Fitting an antibody to a charged and oily face of colicin

How can one binding surface satisfy both charged groups, which are costly to strip of water, and nonpolar patches, which favor burial? This site on a colicin from Pseudomonadota, possibly one domain of the protein, poses that problem: its helices mix acidic and hydrophobic side chains, and a neighboring strand sets a tyrosine near an aspartate. All structures and binding outcomes here are computed estimates, and none has been measured.

Target: MRTLPDWLVLCVWHALIGEIYPAIRAIALSLSDDRKLFICYYLDRHPKEFDWDSLEVVATNISASIGKEKISYIDIECKFSMGPIGSLDCFGGFAYCRRQYDLWAQMRQMKLSLKSPAECEYRFCRLLQRNQPAP

Starting antibody Fv: VH: QVQLVQSGSEVKKPGASVTVSCKASGYTFTGRIIHWVRQAPGQGLEWIGWIIPNKGNTNYGQKFEDRVSMTRETSISTAYMELRSLRSDDTAVYYCLTYMYSGPIRTAYWGQGTLVTVSS VL: DIQMTQSPSTLSASVGDRVTITCRASQTVYDQLAWYQQKPGKAPNILIYKASNLMNGVPARFSGGGSGTEFTLTISGLQPDDFATYYCQQLVGFPYTFGQGTKVEIK

The predicted pose of the binder on its target:
Amino acid sequence: MRTLPDWLVLCVWHALIGEIYPAIRAIALSLSDDRKLFICYYLDRHPKEFDWDSLEVVATNISASIGKEKISYIDIECKFSMGPIGSLDCFGGFAYCRRQYDLWAQMRQMKLSLKSPAECEYRFCRLLQRNQPAP
Amino acid sequence: QVQLVQSGSEVKKPGASVTVSCKASGYTFTGRIIHWVRQAPGQGLEWIGWIIPNKGNTNYGQKFEDRVSMTRETSISTAYMELRSLRSDDTAVYYCLTYMYSGPIRTAYWGQGTLVTVSS
Amino acid sequence: DIQMTQSPSTLSASVGDRVTITCRASQTVYDQLAWYQQKPGKAPNILIYKASNLMNGVPARFSGGGSGTEFTLTISGLQPDDFATYYCQQLVGFPYTFGQGTKVEIK
Repeated sequence: MRTLPDWLVLCVWHALIGEIYPAIRAIALSLSDDRKLFICYYLDRHPKEFDWDSLEVVATNISASIGKEKISYIDIECKFSMGPIGSLDCFGGFAYCRRQYDLWAQMRQMKLSLKSPAECEYRFCRLLQRNQPAP
Repeated sequence: QVQLVQSGSEVKKPGASVTVSCKASGYTFTGRIIHWVRQAPGQGLEWIGWIIPNKGNTNYGQKFEDRVSMTRETSISTAYMELRSLRSDDTAVYYCLTYMYSGPIRTAYWGQGTLVTVSS
Repeated sequence: DIQMTQSPSTLSASVGDRVTITCRASQTVYDQLAWYQQKPGKAPNILIYKASNLMNGVPARFSGGGSGTEFTLTISGLQPDDFATYYCQQLVGFPYTFGQGTKVEIK
């Protein structure tokens, strides 16, 4: 099993300085054997043109700062996600995770009023939706 | 709609400098990358470099690195390319362009081109 | 830098012909290959992105193929509006290099 190389993680973090915005929930990476870097933004709303453009800027800065012998191509993806960060495909690993409120702890604390695990999950999902920024 | 409008043609003498402007509209100027490309008469396309308008950082082709400067003025959504120490072989049409994603689709929008003629 | 080589450099054809232009890359560019059409005095227009996907509004007679290092642009049933110069461009790494162009001329 491969882990992300330290040089890659540092390169990506440097390129993310000043580029992270509130809608980004997590950023996942993978580096393939043929040196293709994949970067995925997980967003708390449906992707817009802005999100793709923003990730392209990050990818461009990475490409300019690192040699072709280490990264041959950078592919990008933007996805809307409503589920817990722990359920997201991290591919090779996360480079960034937005701090989550511990909504499960809150829902567990309210456990005395819940009838089933399905009800607890439902309230958790609705609480996440309430915490999304208004349009 | 996305539009890139460039400054008019220029005639320069060898050793002079030229600045070509590229005014963007129909999208958020600071959110995308502006690339510069040139085409000598009867010849193919040659990539010069890019600027990222948000931070103003640049990347130039090795051939141009000592002579080119790319800047922008974000308040008027305009990118600039200056080419210094002009030679006759710098005679070309200079284009600005931006690549744009619409979901997974990547397309390109080009300016109309600016003819720069370098002659004595 | 990734070299992009087109063939042929010039192609003579008649209206109704099927023409094929080849673009070869010096190293893999995966599917990150665009095709452009340029008419005299105009900026290039993108026809195809990611090797085979037609841009909106491009006639169905245009098609693209290939991956890795070898790519083709095919025009099935050449029309008068198709007499132009065609360029490939790789979008994998900087500099985003172009092929030298293929001029399609009336026979």

HC and LC mark the antibody's heavy and light chains, each numbered sequentially rather than by an antibody scheme. Each variant is made from, and compared with, the best design so far, called the template.

Problem. HC Asn57 hydrogen-bonds to target Asn61, and LC Leu91 grazes target Tyr73. What happens on changing HC asparagine 57 to lysine and LC leucine 91 to phenylalanine?

Solution. Computed binding goes down sharply, and the variant cannot be placed reliably on the target. Lysine may be too long to preserve the hydrogen bond, or phenylalanine too bulky; their effects cannot be separated.

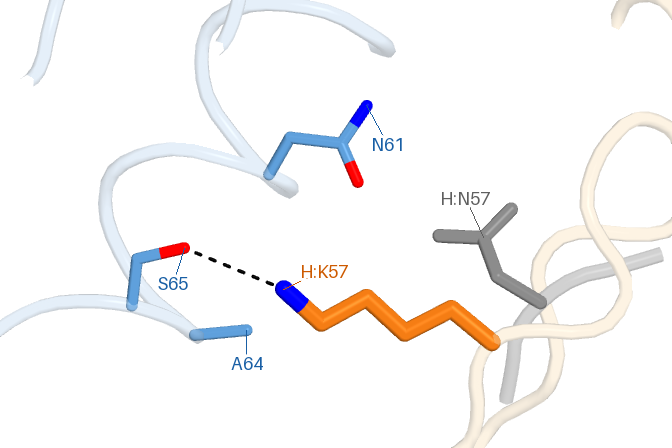
HC asparagine 57 to lysine near target Asn61, Ala64 and Ser65, with the old side chain gray, the new orange and target residues blue. Each close-up shows one of several predicted models, with close polar atoms joined by dashes; the discussion ignores those that don't recur across predictions.

Problem. HC Gly31 only brushes target Asp53 and Val57. What follows from changing glycine 31 to serine?

Solution. The variant is a far poorer predicted binder, with no dependable binding geometry. Such faint contacts explain little, though the loop may rely on a backbone shape that glycine adopts easily.

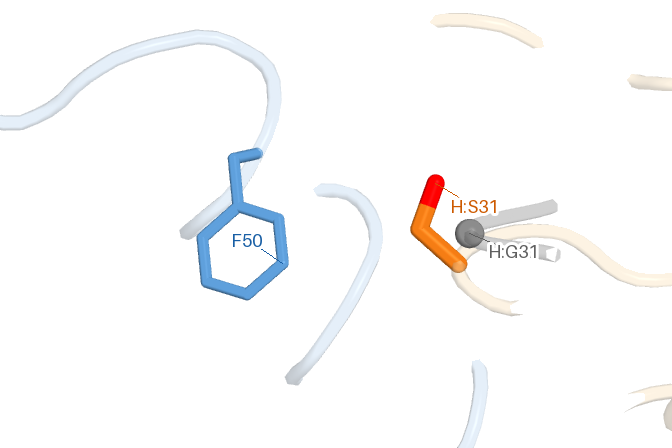
HC glycine 31 to serine, with target Phe50.

Problem. HC Arg32 forms salt bridges with target Glu49 and Asp53. HC Tyr101 lies against target Trp52, Glu56 and Ile76, hydrogen-bonding to Glu56. LC Phe94 rests on target Thr60, and its backbone bonds to target Lys68. How does the design fare with HC arginine 32 to phenylalanine, HC tyrosine 101 to proline and LC phenylalanine 94 to valine?

Solution. Predicted affinity decreases greatly, and the complex becomes uncertain. A charge and two aromatic contacts are removed together, and proline may distort its loop, so no single cause stands out.

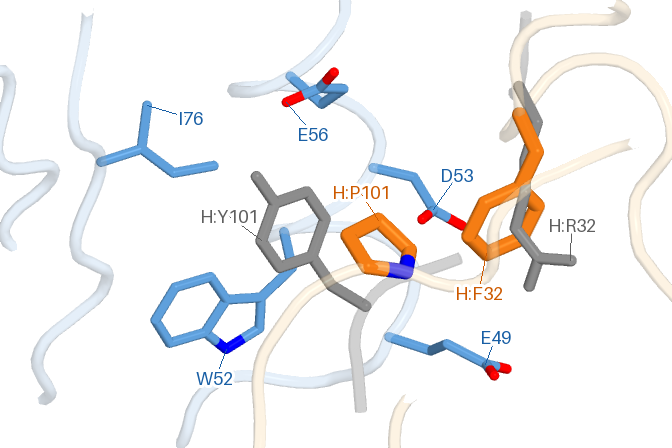
HC tyrosine 101 to proline and arginine 32 to phenylalanine, laid onto the template's pose, with target Glu49, Trp52, Asp53, Glu56 and Ile76.

Problem. HC Ile33 contacts target Val57 and Thr60, while HC Asn57 and LC Phe94 engage target Asn61 and Thr60 respectively. What about HC isoleucine 33 to valine, HC asparagine 57 to serine and LC phenylalanine 94 to tryptophan?

Solution. This variant comes out far behind in the prediction, without a trustworthy placement. The replacements look conservative, but two shorter side chains and one larger may together spoil the fit along the helix.

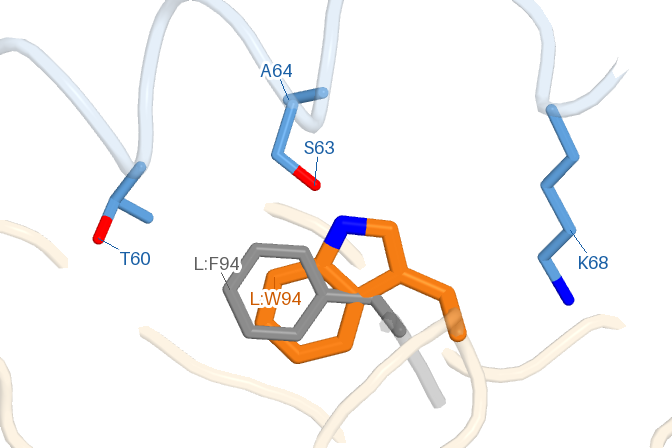
LC phenylalanine 94 to tryptophan, with target Thr60, Ser63, Ala64 and Lys68.

Problem. HC Gly31 skims target Asp53 and Val57, and HC Tyr101 covers target Trp52, Glu56 and Ile76. What results from glycine 31 to alanine with tyrosine 101 to aspartate?

Solution. It is much inferior by the score, and its position is unresolved. Aspartate would put a negative charge near target Glu56, although the loss of glycine may also matter.

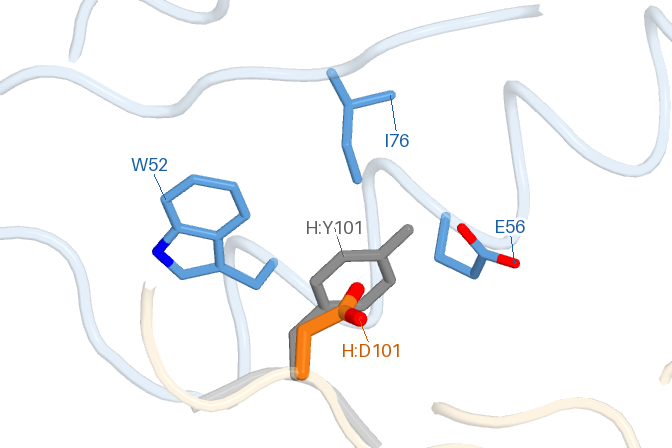
HC tyrosine 101 to aspartate, laid onto the template's pose, with target Trp52, Glu56 and Ile76.

Problem. With those same contacts at stake, what do HC glycine 31 to serine and HC tyrosine 101 to arginine do?

Solution. Computed binding again drops steeply, with no reliable complex. Arginine could complement target Glu56, but the serine is heavily penalized even alone, so arginine cannot be judged separately.

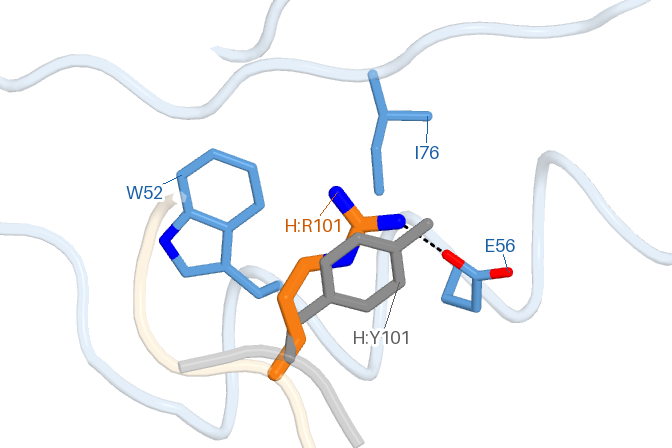
HC tyrosine 101 to arginine, with target Trp52, Glu56 and Ile76.

Problem. HC Arg32 pairs with target Glu49 and Asp53, whereas HC Pro53 has no lasting target contact. What is the effect of arginine 32 to histidine with proline 53 to isoleucine?

Solution. The variant is a better predicted binder and becomes the template. HC His32 sits against target Asp53 without either salt bridge, HC Ile53 makes no steady contact, and HC Tyr101 loses its hydrogen bond to target Glu56. These contacts do not explain the gain, which could come from either replacement.

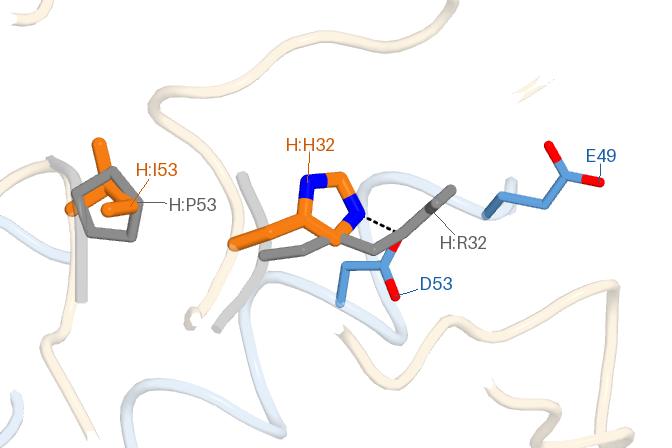
HC arginine 32 to histidine and proline 53 to isoleucine, with target Glu49 and Asp53.

Problem. LC Gln32 leans on target Tyr73 and hydrogen-bonds to it. What happens with glutamine 32 to arginine?

Solution. Predicted affinity increases, and the replacement is carried forward. Arginine stays against target Tyr73, bonds to the backbone of target Ile74 and forms a salt bridge with target Asp75. Its reach and positive charge probably let it engage all three strand residues. Elsewhere, HC Tyr101 trades contact with target Ile76 for Glu49.

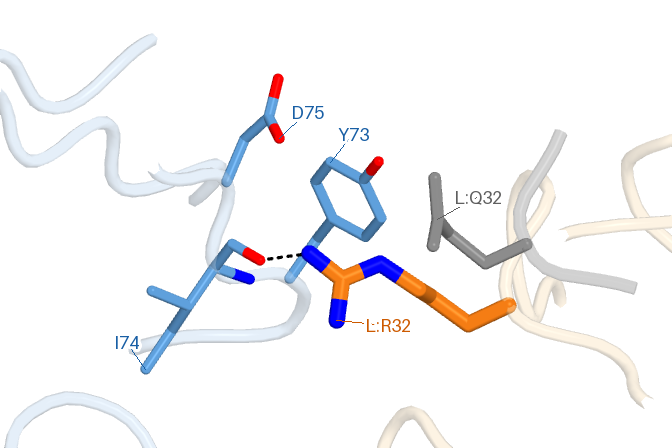
LC glutamine 32 to arginine, with target Tyr73, Ile74 and Asp75.

Problem. HC Arg106 lies against target Glu56 in a salt bridge, and LC Arg32 spans target Tyr73 to Asp75. How do HC arginine 106 to lysine and LC arginine 32 to tryptophan compare?

Solution. The pair is far inferior by the score. Lysine keeps the salt bridge but not the packing, while tryptophan keeps only the contact with target Tyr73. Losing the polar links to the strand is a plausible cost, though lysine may contribute.

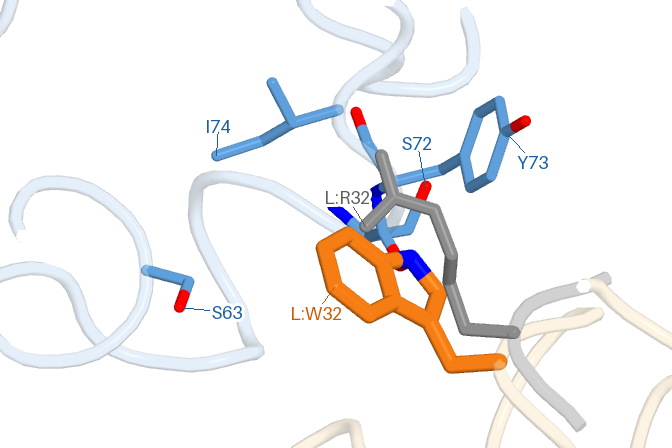
LC arginine 32 to tryptophan, with the template laid onto the new pose, near target Ser63, Ser72, Tyr73 and Ile74.

Problem. HC Ser102 scarcely reaches target Glu49. What does serine 102 to tyrosine do?

Solution. Computed binding goes down a long way. The ring adds no substantial contact, while HC Tyr101 loses its packing against target Glu49 and HC Arg106 against target Glu56. In this template, the extra bulk may unsettle the loop.

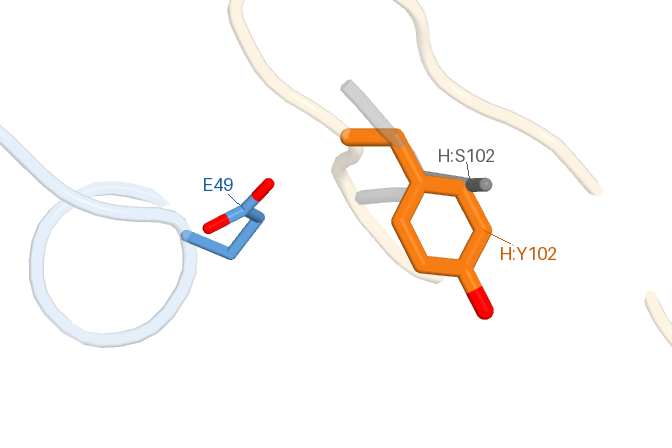
HC serine 102 to tyrosine, with target Glu49.

Problem. HC Ser102 grazes target Glu49, and LC Met55 has no regular target contact. LC Phe94 now covers target Thr60, Ser63 and Ala64, with a backbone bond to target Lys68. What if HC serine 102 to tyrosine joins LC methionine 55 to isoleucine and LC phenylalanine 94 to histidine?

Solution. The combination comes out ahead in the prediction, and all three enter the template. LC His94 retains only target Ser63 and Ala64, and the other two gain no contacts. Hydrogen bonds appear from HC Asn54 to the target Gly18 backbone and from LC Arg32 to target Tyr73, while HC Lys55 loses its salt bridge to target Glu19. Since the tyrosine alone is unfavorable, one or both LC replacements apparently compensate.

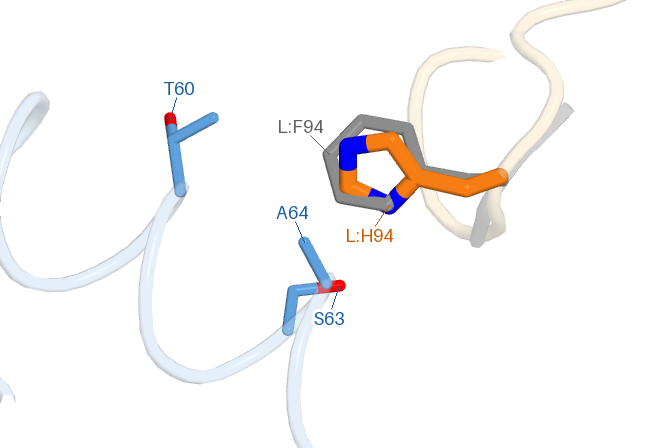
LC phenylalanine 94 to histidine, with target Thr60, Ser63 and Ala64.

Problem. LC Tyr30 contacts target Lys36, Ser72 and Tyr73, hydrogen-bonding to Ser72, and LC His94 meets target Ser63 and Ala64. What follows from tyrosine 30 to asparagine with histidine 94 to leucine?

Solution. Predicted affinity decreases markedly. Asparagine touches only target Tyr73; leucine restores the backbone bond to target Lys68 but gives up the packing. The two recently gained hydrogen bonds also vanish. Both rings may supply useful surface, though neither is tested alone here.

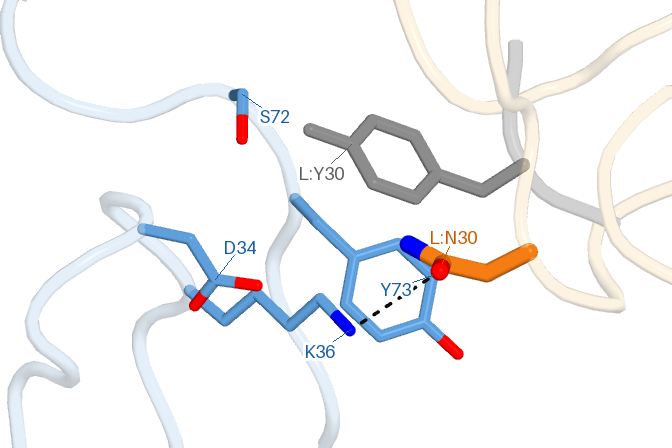
LC tyrosine 30 to asparagine, with target Asp34, Lys36, Ser72 and Tyr73.

Problem. HC Gly31 still lies lightly by target Asp53 and Val57. How does glycine 31 to arginine fare?

Solution. It is a poorer predicted binder. Arginine reaches target Phe50 but forms no salt bridge, and LC Arg32 loses its hydrogen bond to target Tyr73. Since so large a residue can be placed, glycine's advantage may lie in backbone shape more than size.

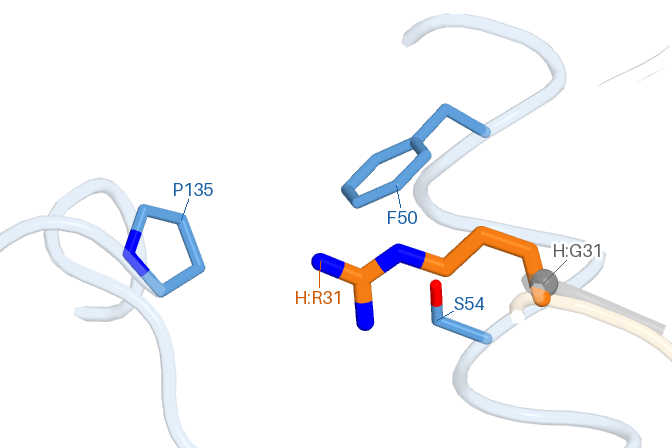
HC glycine 31 to arginine, with target Phe50, Ser54 and Pro135.

Problem. HC Tyr101 now nestles against target Glu49, Trp52, Asp53 and Glu56, bonding to Asp53 through its backbone and once more to Glu56. What about tyrosine 101 to tryptophan?

Solution. The variant falls well behind in the prediction. Tryptophan keeps both hydrogen bonds and reaches target Ile76, but loses packing against target Glu49 and Glu56. Distant bonds to target Gly18 and Tyr73 disappear too, suggesting that the larger ring disturbs the overall fit.

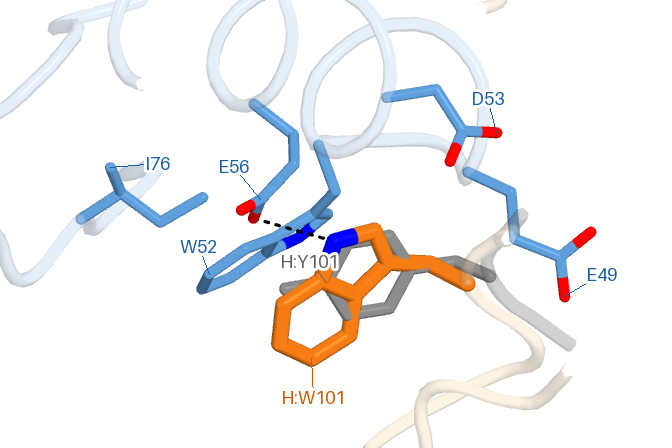
HC tyrosine 101 to tryptophan, with target Glu49, Trp52, Asp53, Glu56 and Ile76.

Problem. HC His32 touches target Asp53, HC Tyr101 sits along the acidic helix, and LC Arg32 pairs with target Asp75. What results from HC histidine 32 to lysine, HC tyrosine 101 to lysine and LC arginine 32 to glutamate?

Solution. Computed binding goes down heavily, and the antibody shifts position. HC Lys32 forms salt bridges with target Glu49 and Asp53, and HC Lys101 with target Glu56, but LC Glu32 brings like charge near target Asp75. That repulsion and the missing ring probably outweigh the new pairings.

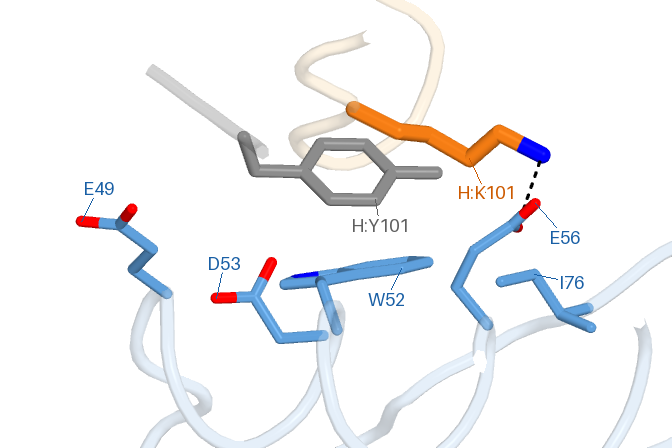
HC tyrosine 101 to lysine, with target Glu49, Trp52, Asp53, Glu56 and Ile76.

The best design overall is a far better predicted binder than the start and has a confidently modelled interface. It carries HC His32, Ile53 and Tyr102 with LC Arg32, Ile55 and His94.

Final design: VH: QVQLVQSGSEVKKPGASVTVSCKASGYTFTGHIIHWVRQAPGQGLEWIGWIIINKGNTNYGQKFEDRVSMTRETSISTAYMELRSLRSDDTAVYYCLTYMYYGPIRTAYWGQGTLVTVSS VL: DIQMTQSPSTLSASVGDRVTITCRASQTVYDRLAWYQQKPGKAPNILIYKASNLINGVPARFSGGGSGTEFTLTISGLQPDDFATYYCQQLVGHPYTFGQGTKVEIK

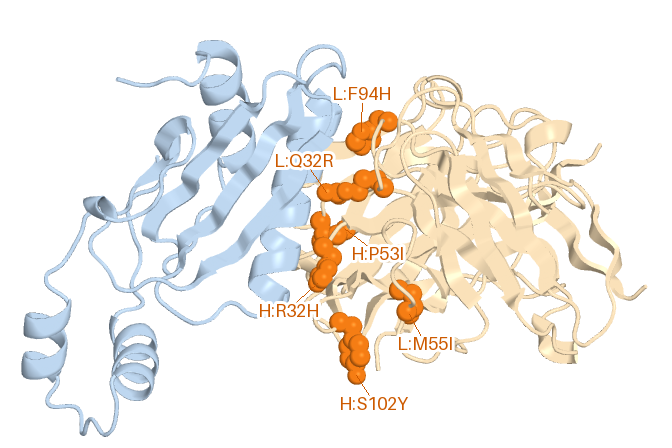
The final complex, with the target pale blue, the binder pale orange and side chains that differ from the start as orange spheres.

What does this target want? On its acidic helix, the predictions favor tyrosine at HC 101, with compact His32 and the salt-bridging Arg106 of HC nearby. Along target Val57 to Ala64, the modelled fit uses nonpolar HC Ile33, Trp50 and Ile52, a hydrogen bond from HC Asn57 and a ring at LC 94, while HC Asn54 and Lys55 bond to backbone around target Ile17. At the strand, the clearest single gain is a long, positive side chain at LC 32, reaching target Asp75 beside the aromatic LC Tyr30.

The predictions disfavor replacing HC Gly31, enlarging HC Tyr101 and introducing HC Tyr102 without its accompanying LC replacements. They also argue against an acid near target Asp75, and against adding salt bridges at the expense of a well-seated ring.